# Shaping a nanobody against a PrcB family protein

The target is a protease complex subunit of the PrcB family from Alkaliphilus, possibly a single domain of it: MNILLDSSNEIMEDVSFQVLKLSDNKIKIMVHWNQTPSTGYKIKIEEVKFEENKIKVLYKKYKPREDSINCQVISRPVDIWEGMVEGEYDEYYVALVDQ

The starting binder is a nanobody of 126 residues: QVQLQESGGGLVAAGGSLRLSCAASGNTEFIDVMGWYRQAPGKERELVASIKDDGNTKYADSVKGRFTISRDNAKNTVYLAMASLKPEDTAVYYCAAQTMGRFTLNSDYPNGEMYWGQGTQVTVSS

Structure prediction before any mutation:
Amino acid sequence: MNILLDSSNEIMEDVSFQVLKLSDNKIKIMVHWNQTPSTGYKIKIEEVKFEENKIKVLYKKYKPREDSINCQVISRPVDIWEGMVEGEYDEYYVALVDQ
Amino acid sequence: QVQLQESGGGLVAAGGSLRLSCAASGNTEFIDVMGWYRQAPGKERELVASIKDDGNTKYADSVKGRFTISRDNAKNTVYLAMASLKPEDTAVYYCAAQTMGRFTLNSDYPNGEMYWGQGTQVTVSS
């Protein structure tokens, strides 16, 4: 048999999320831009929308100016949103939407 | 569960064109991104093109300007239009879909699940 496709090693996206539950209905959503070439890159959450059990996290990527001085280390920019979970679902799906 | 059905592969002369189709069925509501991978004999599988639900596309450098990915959301179908085909494009092409990540009270799953088609052969003759 050929090597089984391991979905944990193949992802199509360079942005990921994590959720921390702060209280019953309050959460923190963190969005990570995985591996940028230097320290000048930024990611920002623009809006979080709740549509039933789907959460749309609208974000924007910012690149440094080409002539700016930045440390040339691989970086992982992050942004955080805090807010109340809307609805009473057991499970939420997160759509990360690049603006 | 998501099932993917590819079509449109075959044999074509260099410089020719093909259009691959991939229809998704099953629990398609939470598909986040669909795309195409290819694997030539003796080589590792590589991403060729992807398209997100929001319309954003990515292409491998080797196919930019020649291949176009598009999506019909009403049919949950993704297309790969391949033009100016070269012998180096010869491979098995796999449709892939990745679902949205999710979270529950006790855990999160920041990477969605990957689903794969069975592959369609594209052969470009000189």
């Amino acid at each position: 048999m050929n090597i089984l496709l391991d979905s944990s090693n193949e992802i199509m996206e360079d942005v990921s999320f994590q959720v921390l539950k702060l209280s019953d209905n309050k959460i923190k959503i963190m969005v990570h831009w995985n591996q940028t070439p230097s320290t000048g890159y930024k990611i920002k959450i623009e809006e979080v929308k709740f549509e039933e059990n789907k959460i749309k996290v609208l974000y924007k990527k910012y690149k440094p100016r080409e002539d700016s001085i930045n440390c040339q280390v691989i970086s992982r920019p992050v942004d955080i949103w805090e807010g109340m979970v809307e609805g009473e679902y057991d499970e939420y799906y997160v759509a990360l939407v690049d603006q | 569960q998501v099932q993917l059905q590819e079509s449109g592969g075959g044999l074509v002369a260099a410089g020719g064109s093909l259009r691959l189709s991939c229809a998704a069925s099953g629990n398609t509501e939470f598909i986040d991104v669909m795309g195409w991978y290819r694997q030539a004999p003796g080589k590792e599988r590589e991403l060729v093109a992807s398209i997100k639900d929001d319309g954003n596309t990515k292409y491998a450098d080797s196919v930019k300007g020649r291949f176009t990915i598009s999506r019909d959301n009403a049919k949950n179908t993704v297309y790969l239009a391949m033009a100016s085909l070269k012998p180096e494009d010869t491979a098995v092409y796999y449709c892939a879909a990745q679902t949205m990540g999710r979270f529950t009270l006790n855990s999160d799953y920041p990477n969605g699940e990957m689903y794969w088609g069975q592959g369609t052969q594209v052969t470009v003759s000189s």

Residues are numbered sequentially along each chain, not by an antibody scheme. The site includes the target strand around Tyr92 to Asp98, neighboring strand residues such as Val19 and Ile55, and the loop containing Ile11 and Met12. Binder CDR3 pairs with that strand through backbone hydrogen bonds, with CDR1 and CDR2 alongside.

Every structure here, and every gain, loss or lack of change, is a computational estimate rather than a measurement. Each variant carries a mutation in the binder and is compared with the working design, the best one so far.

## CDR3 and the target's hydrophobic patch

F103I replaces a phenylalanine that rests against target Val19, Ile55, Tyr92 and Val94 and shares a backbone hydrogen bond with Tyr92. Predicted affinity turns out lower. The variant has no reliable docked structure, so its contacts are unknown. Isoleucine is hydrophobic but may be unable to cover the same surface as a flat ring.

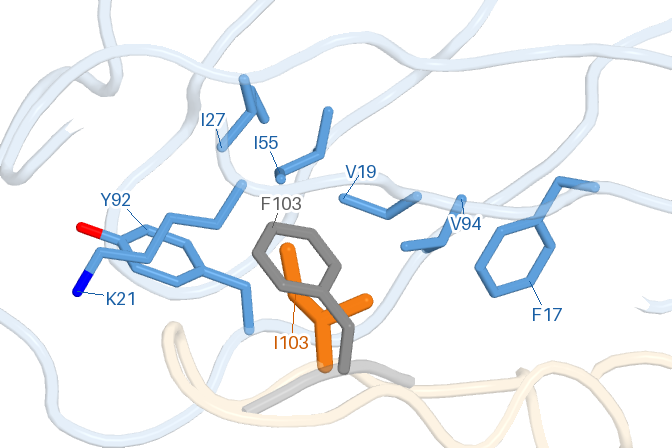
F103I near target Val19, Ile55, Tyr92 and Val94, with the old side chain gray, the new one orange and target residues blue. Only one of the repeated predictions is pictured each time, with dashes for its possible hydrogen bonds; the text counts only contacts that most of the models share.

F103V puts a smaller branched side chain in place of the same ring. The model indicates impaired binding, again without a dependable placement. Valine probably reaches too little of the patch.

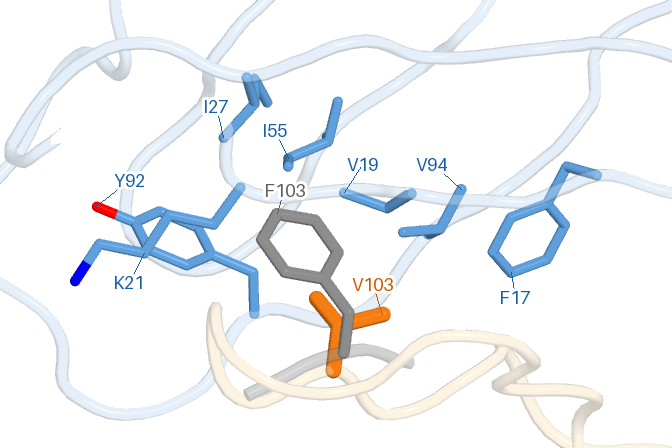
F103V with target Val19, Ile55, Tyr92 and Val94.

F103L also removes the ring, but branches farther from the backbone. Expected affinity is reduced, and the binding geometry is uncertain. Hydrophobicity alone appears insufficient here, so Phe103 stays.

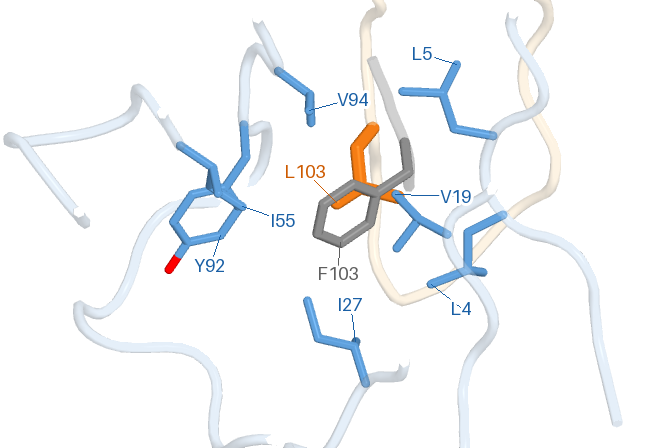
F103L among target Leu4, Leu5, Val19, Ile55, Tyr92 and Val94.

## CDR1 beside the Met12 loop

G35Y adds a large ring where glycine only grazes target Met12. Relative to the working design, predicted binding deteriorates. Tyr35 finds no consistent partner, while binder Asp54 loses contact with target Val97 and binder Met100 with target Val94. The extra bulk may displace the surrounding loops.

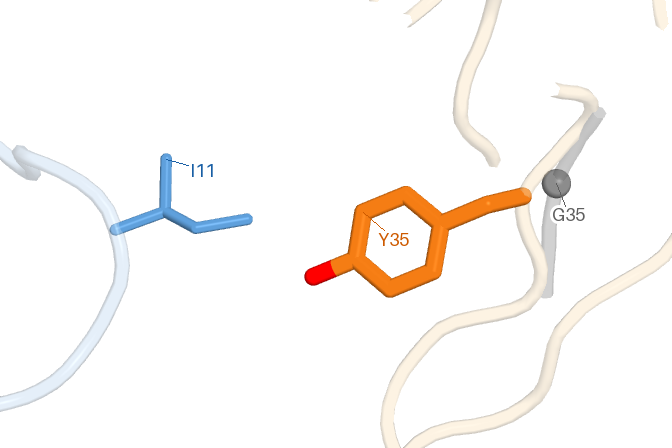
G35Y near target Ile11, with the old binder superimposed on the new pose.

## CDR3 and CDR2 along the target strand

M100V shortens a side chain that lies across target Lys54, Tyr93, Val94 and Ala95. The mutation lowers computed affinity and leaves the binder's position unresolved. Methionine's length and flexibility plausibly let it follow a surface that valine cannot span.

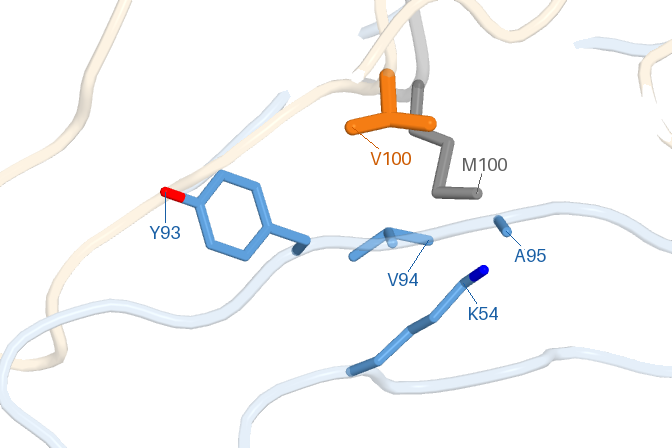
M100V with target Lys54, Tyr93, Val94 and Ala95.

F103H offers a smaller, polar ring to the patch formed by target Val19, Ile55, Tyr92 and Val94. Carrying it, the binder is predicted to be greatly impaired. No trustworthy complex emerges, but burying histidine's nitrogens without hydrogen bond partners would be costly.

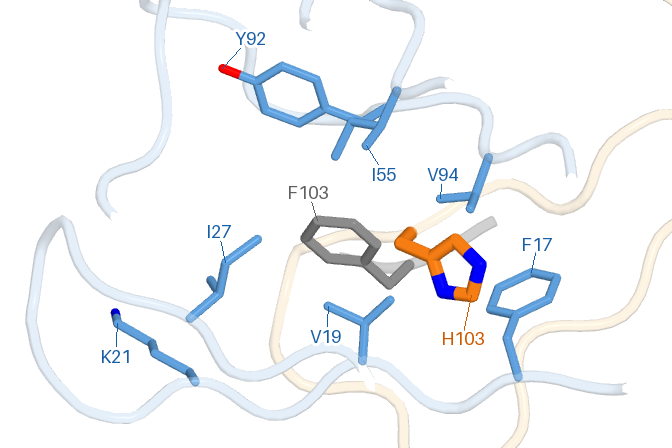
F103H beside target Val19, Ile55, Tyr92 and Val94.

R102L removes an arginine that lies against target Glu91 and Tyr93 and forms a salt bridge with Glu91. Modelled affinity comes out lower, with no well-defined docking. Leucine offers the glutamate neither a positive charge nor a side-chain hydrogen bond, which may account for the decline.

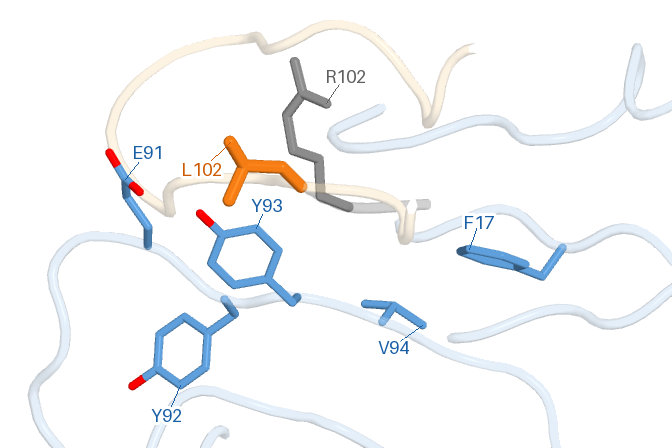
R102L with target Glu91, Tyr92, Tyr93 and Val94.

D54G strips a CDR2 side chain from a residue that touches target Val97 and hydrogen bonds to the backbone of target Asp98. The prediction is for weaker binding. Gly54 makes no lasting contact, and binder Lys52 loses its hydrogen bond to the backbone of target Leu96. The aspartate may help hold CDR2 against this end of the strand.

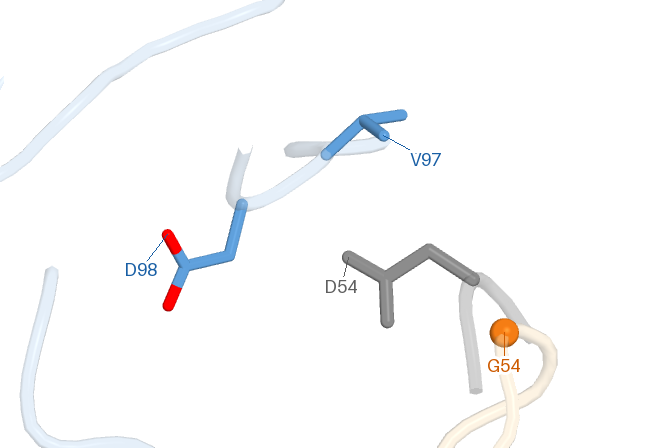
D54G near target Val97 and Asp98.

## The far side of CDR3

Y109R introduces a positive charge where tyrosine just brushes target Phe17. Predicted affinity is reduced, and the complex cannot be modelled with confidence. So marginal an original contact does not explain the result. The working design is still the starting sequence.

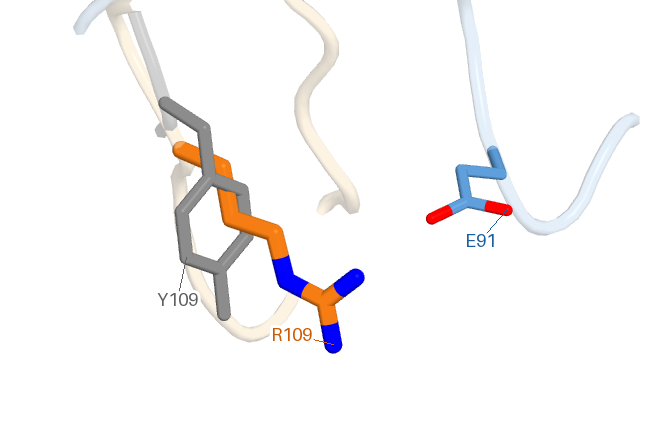
Y109R with target Glu91.

G112I adds a branched hydrophobic side chain at a position with no persistent target contact. Against the working design, computed binding improves greatly. Ile112 packs against target Ser7, and binder Leu105 gains contact with target Tyr92. Isoleucine probably extends the interface, and replacing a flexible glycine may also steady CDR3. G112I is carried forward.

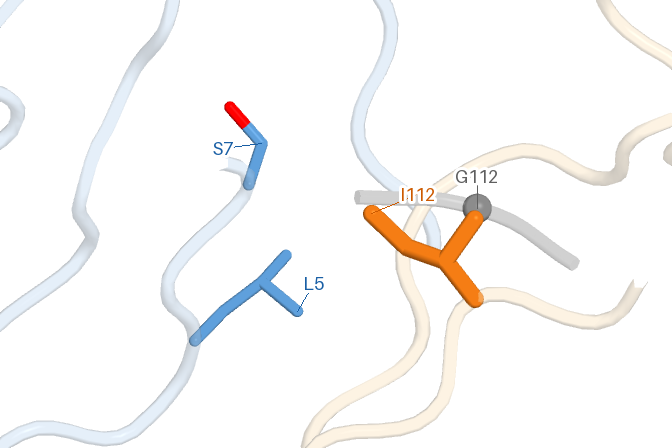
G112I beside target Leu5 and Ser7.

## CDR1 at the rim

F30Y adds a hydroxyl to a ring that sits against target Lys54 and Tyr93. The mutation raises predicted affinity. Tyr30 keeps both contacts and forms a hydrogen bond to target Asn53, so the likely benefit is a new polar interaction at no cost in packing. The working design now carries F30Y and G112I.

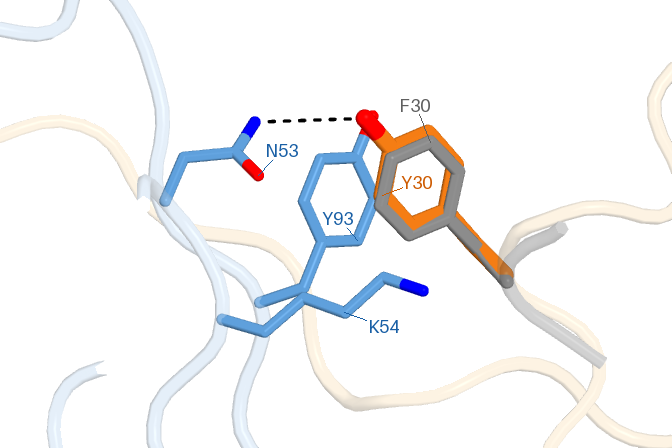
F30Y with target Asn53, Lys54 and Tyr93.

## The hydrophobic patch and the Met12 loop

F103Q substitutes a polar amide for the ring, which in this working design touches target Leu4 and Leu5 as well as Val19, Ile55, Tyr92 and Val94. With it, the binder is expected to bind less well. Gln103 retains the backbone hydrogen bond to Tyr92 but packs only against Val19.

Elsewhere, binder Asn56 gains a hydrogen bond to the backbone of target Asp98, and binder Leu105 and Asp108 meet target Ile27 and Leu20, respectively. However, binder Met100 leaves target Val94, Ile112 leaves target Ser7, and Leu105 loses its backbone hydrogen bond to target Lys21. As with the other substitutions here, the likely problem is the loss of a broad, nonpolar ring. Phe103 is retained.

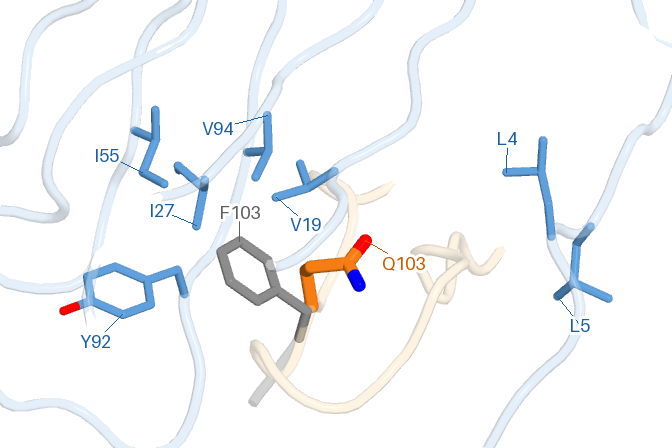
F103Q among target Leu4, Leu5, Val19, Ile55, Tyr92 and Val94.

S50M lengthens a CDR2 residue that contacts target Met12. Predicted affinity turns out about the same. Met50 still touches Met12, binder Asp54 regains its hydrogen bond to the backbone of target Asp98, and binder Leu105 meets target Val85. These additions bring no clear benefit, suggesting a position tolerant of either size. Ser50 stays.

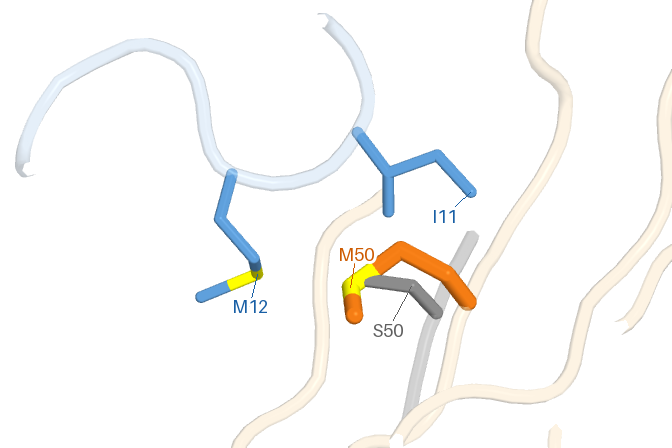
S50M near target Ile11 and Met12.

## CDR3 at Glu91 and the interface margin

R102S places a short polar residue where arginine forms the salt bridge with target Glu91 and packs against Tyr93. The model reports impaired binding. Ser102 still touches both residues and hydrogen bonds to Glu91, but a neutral hydroxyl seems an incomplete substitute for the charge pair.

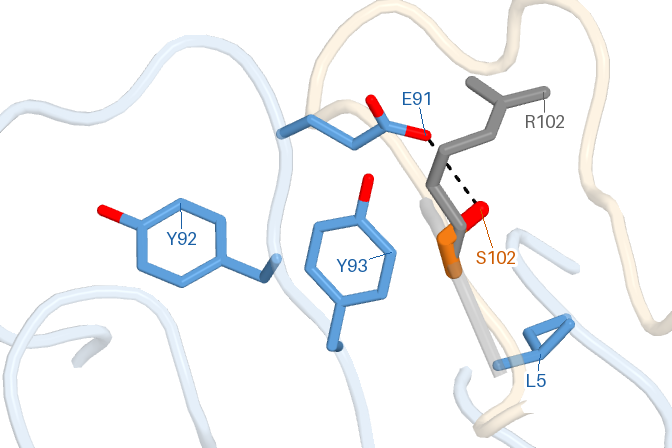
R102S with target Glu91, Tyr92 and Tyr93.

R102D reverses the charge of that same salt-bridging arginine. Computed affinity is sharply reduced, and no credible bound arrangement is found. Repulsion from target Glu91 would fit the series, in which neutral replacements hurt and a negative one hurts more. Arg102 remains.

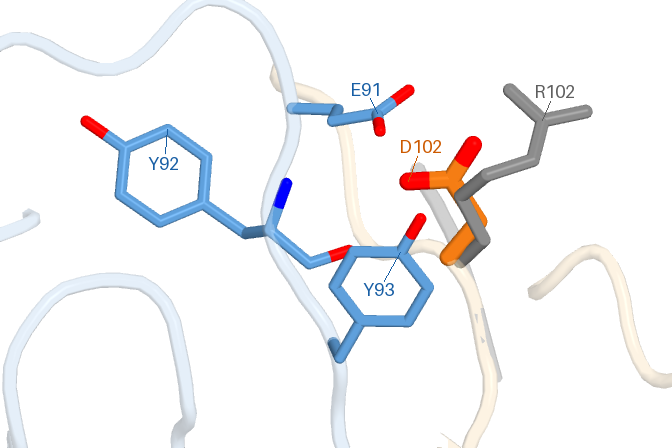
R102D near target Glu91, Tyr92 and Tyr93, with the variant superimposed on the earlier design's pose.

Y109G removes a ring that makes no consistent target contact in the working design. Predicted binding is essentially unchanged, and Gly109 likewise has no regular partner. The ring appears dispensable, so the earlier decline with Y109R may reflect what arginine adds, although the backgrounds differ. The mutation is not kept.

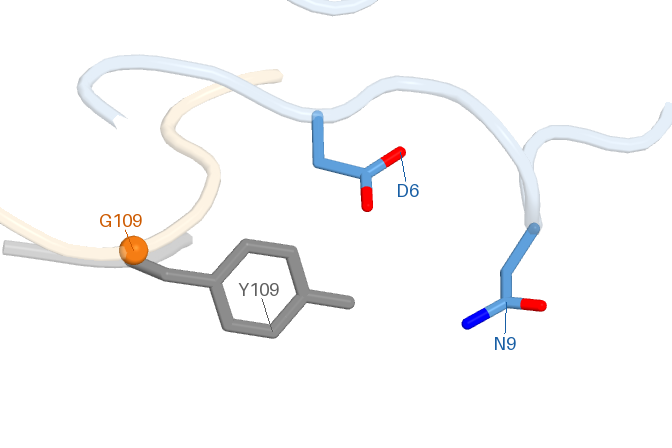
Y109G with target Asp6 and Asn9.

## The resulting complex

The best design overall combines F30Y and G112I: QVQLQESGGGLVAAGGSLRLSCAASGNTEYIDVMGWYRQAPGKERELVASIKDDGNTKYADSVKGRFTISRDNAKNTVYLAMASLKPEDTAVYYCAAQTMGRFTLNSDYPNIEMYWGQGTQVTVSS

It is predicted to bind far better than the starting nanobody, with moderate confidence in the modelled interface.

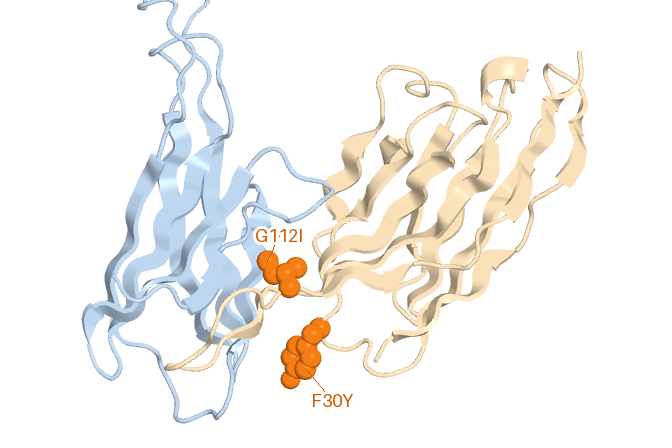
The whole final complex, with the target pale blue, the binder pale orange and side chains that differ from the start as orange spheres.

## What the target asks of a binder

The predictions favor a CDR3 whose backbone pairs with the target strand, binder Gly101 with target Val94 and binder Phe103 with target Tyr92. Binder position 103 needs a broad nonpolar ring, position 102 a positive charge facing target Glu91, and position 100 a long, flexible hydrophobic chain. Asp54 appears to support CDR2 near target Val97.

Around this core, the models favor isoleucine at binder position 112, against target Ser7 and Glu10, and tyrosine at 30, hydrogen bonding to target Asn53. Position 50 accepts serine or methionine, and 109 tyrosine or glycine. The choices the predictions disfavor are tyrosine's bulk at 35, glycine at 54, valine at 100, arginine at 109, neutral or especially acidic residues at 102, and aliphatic or polar replacements for Phe103.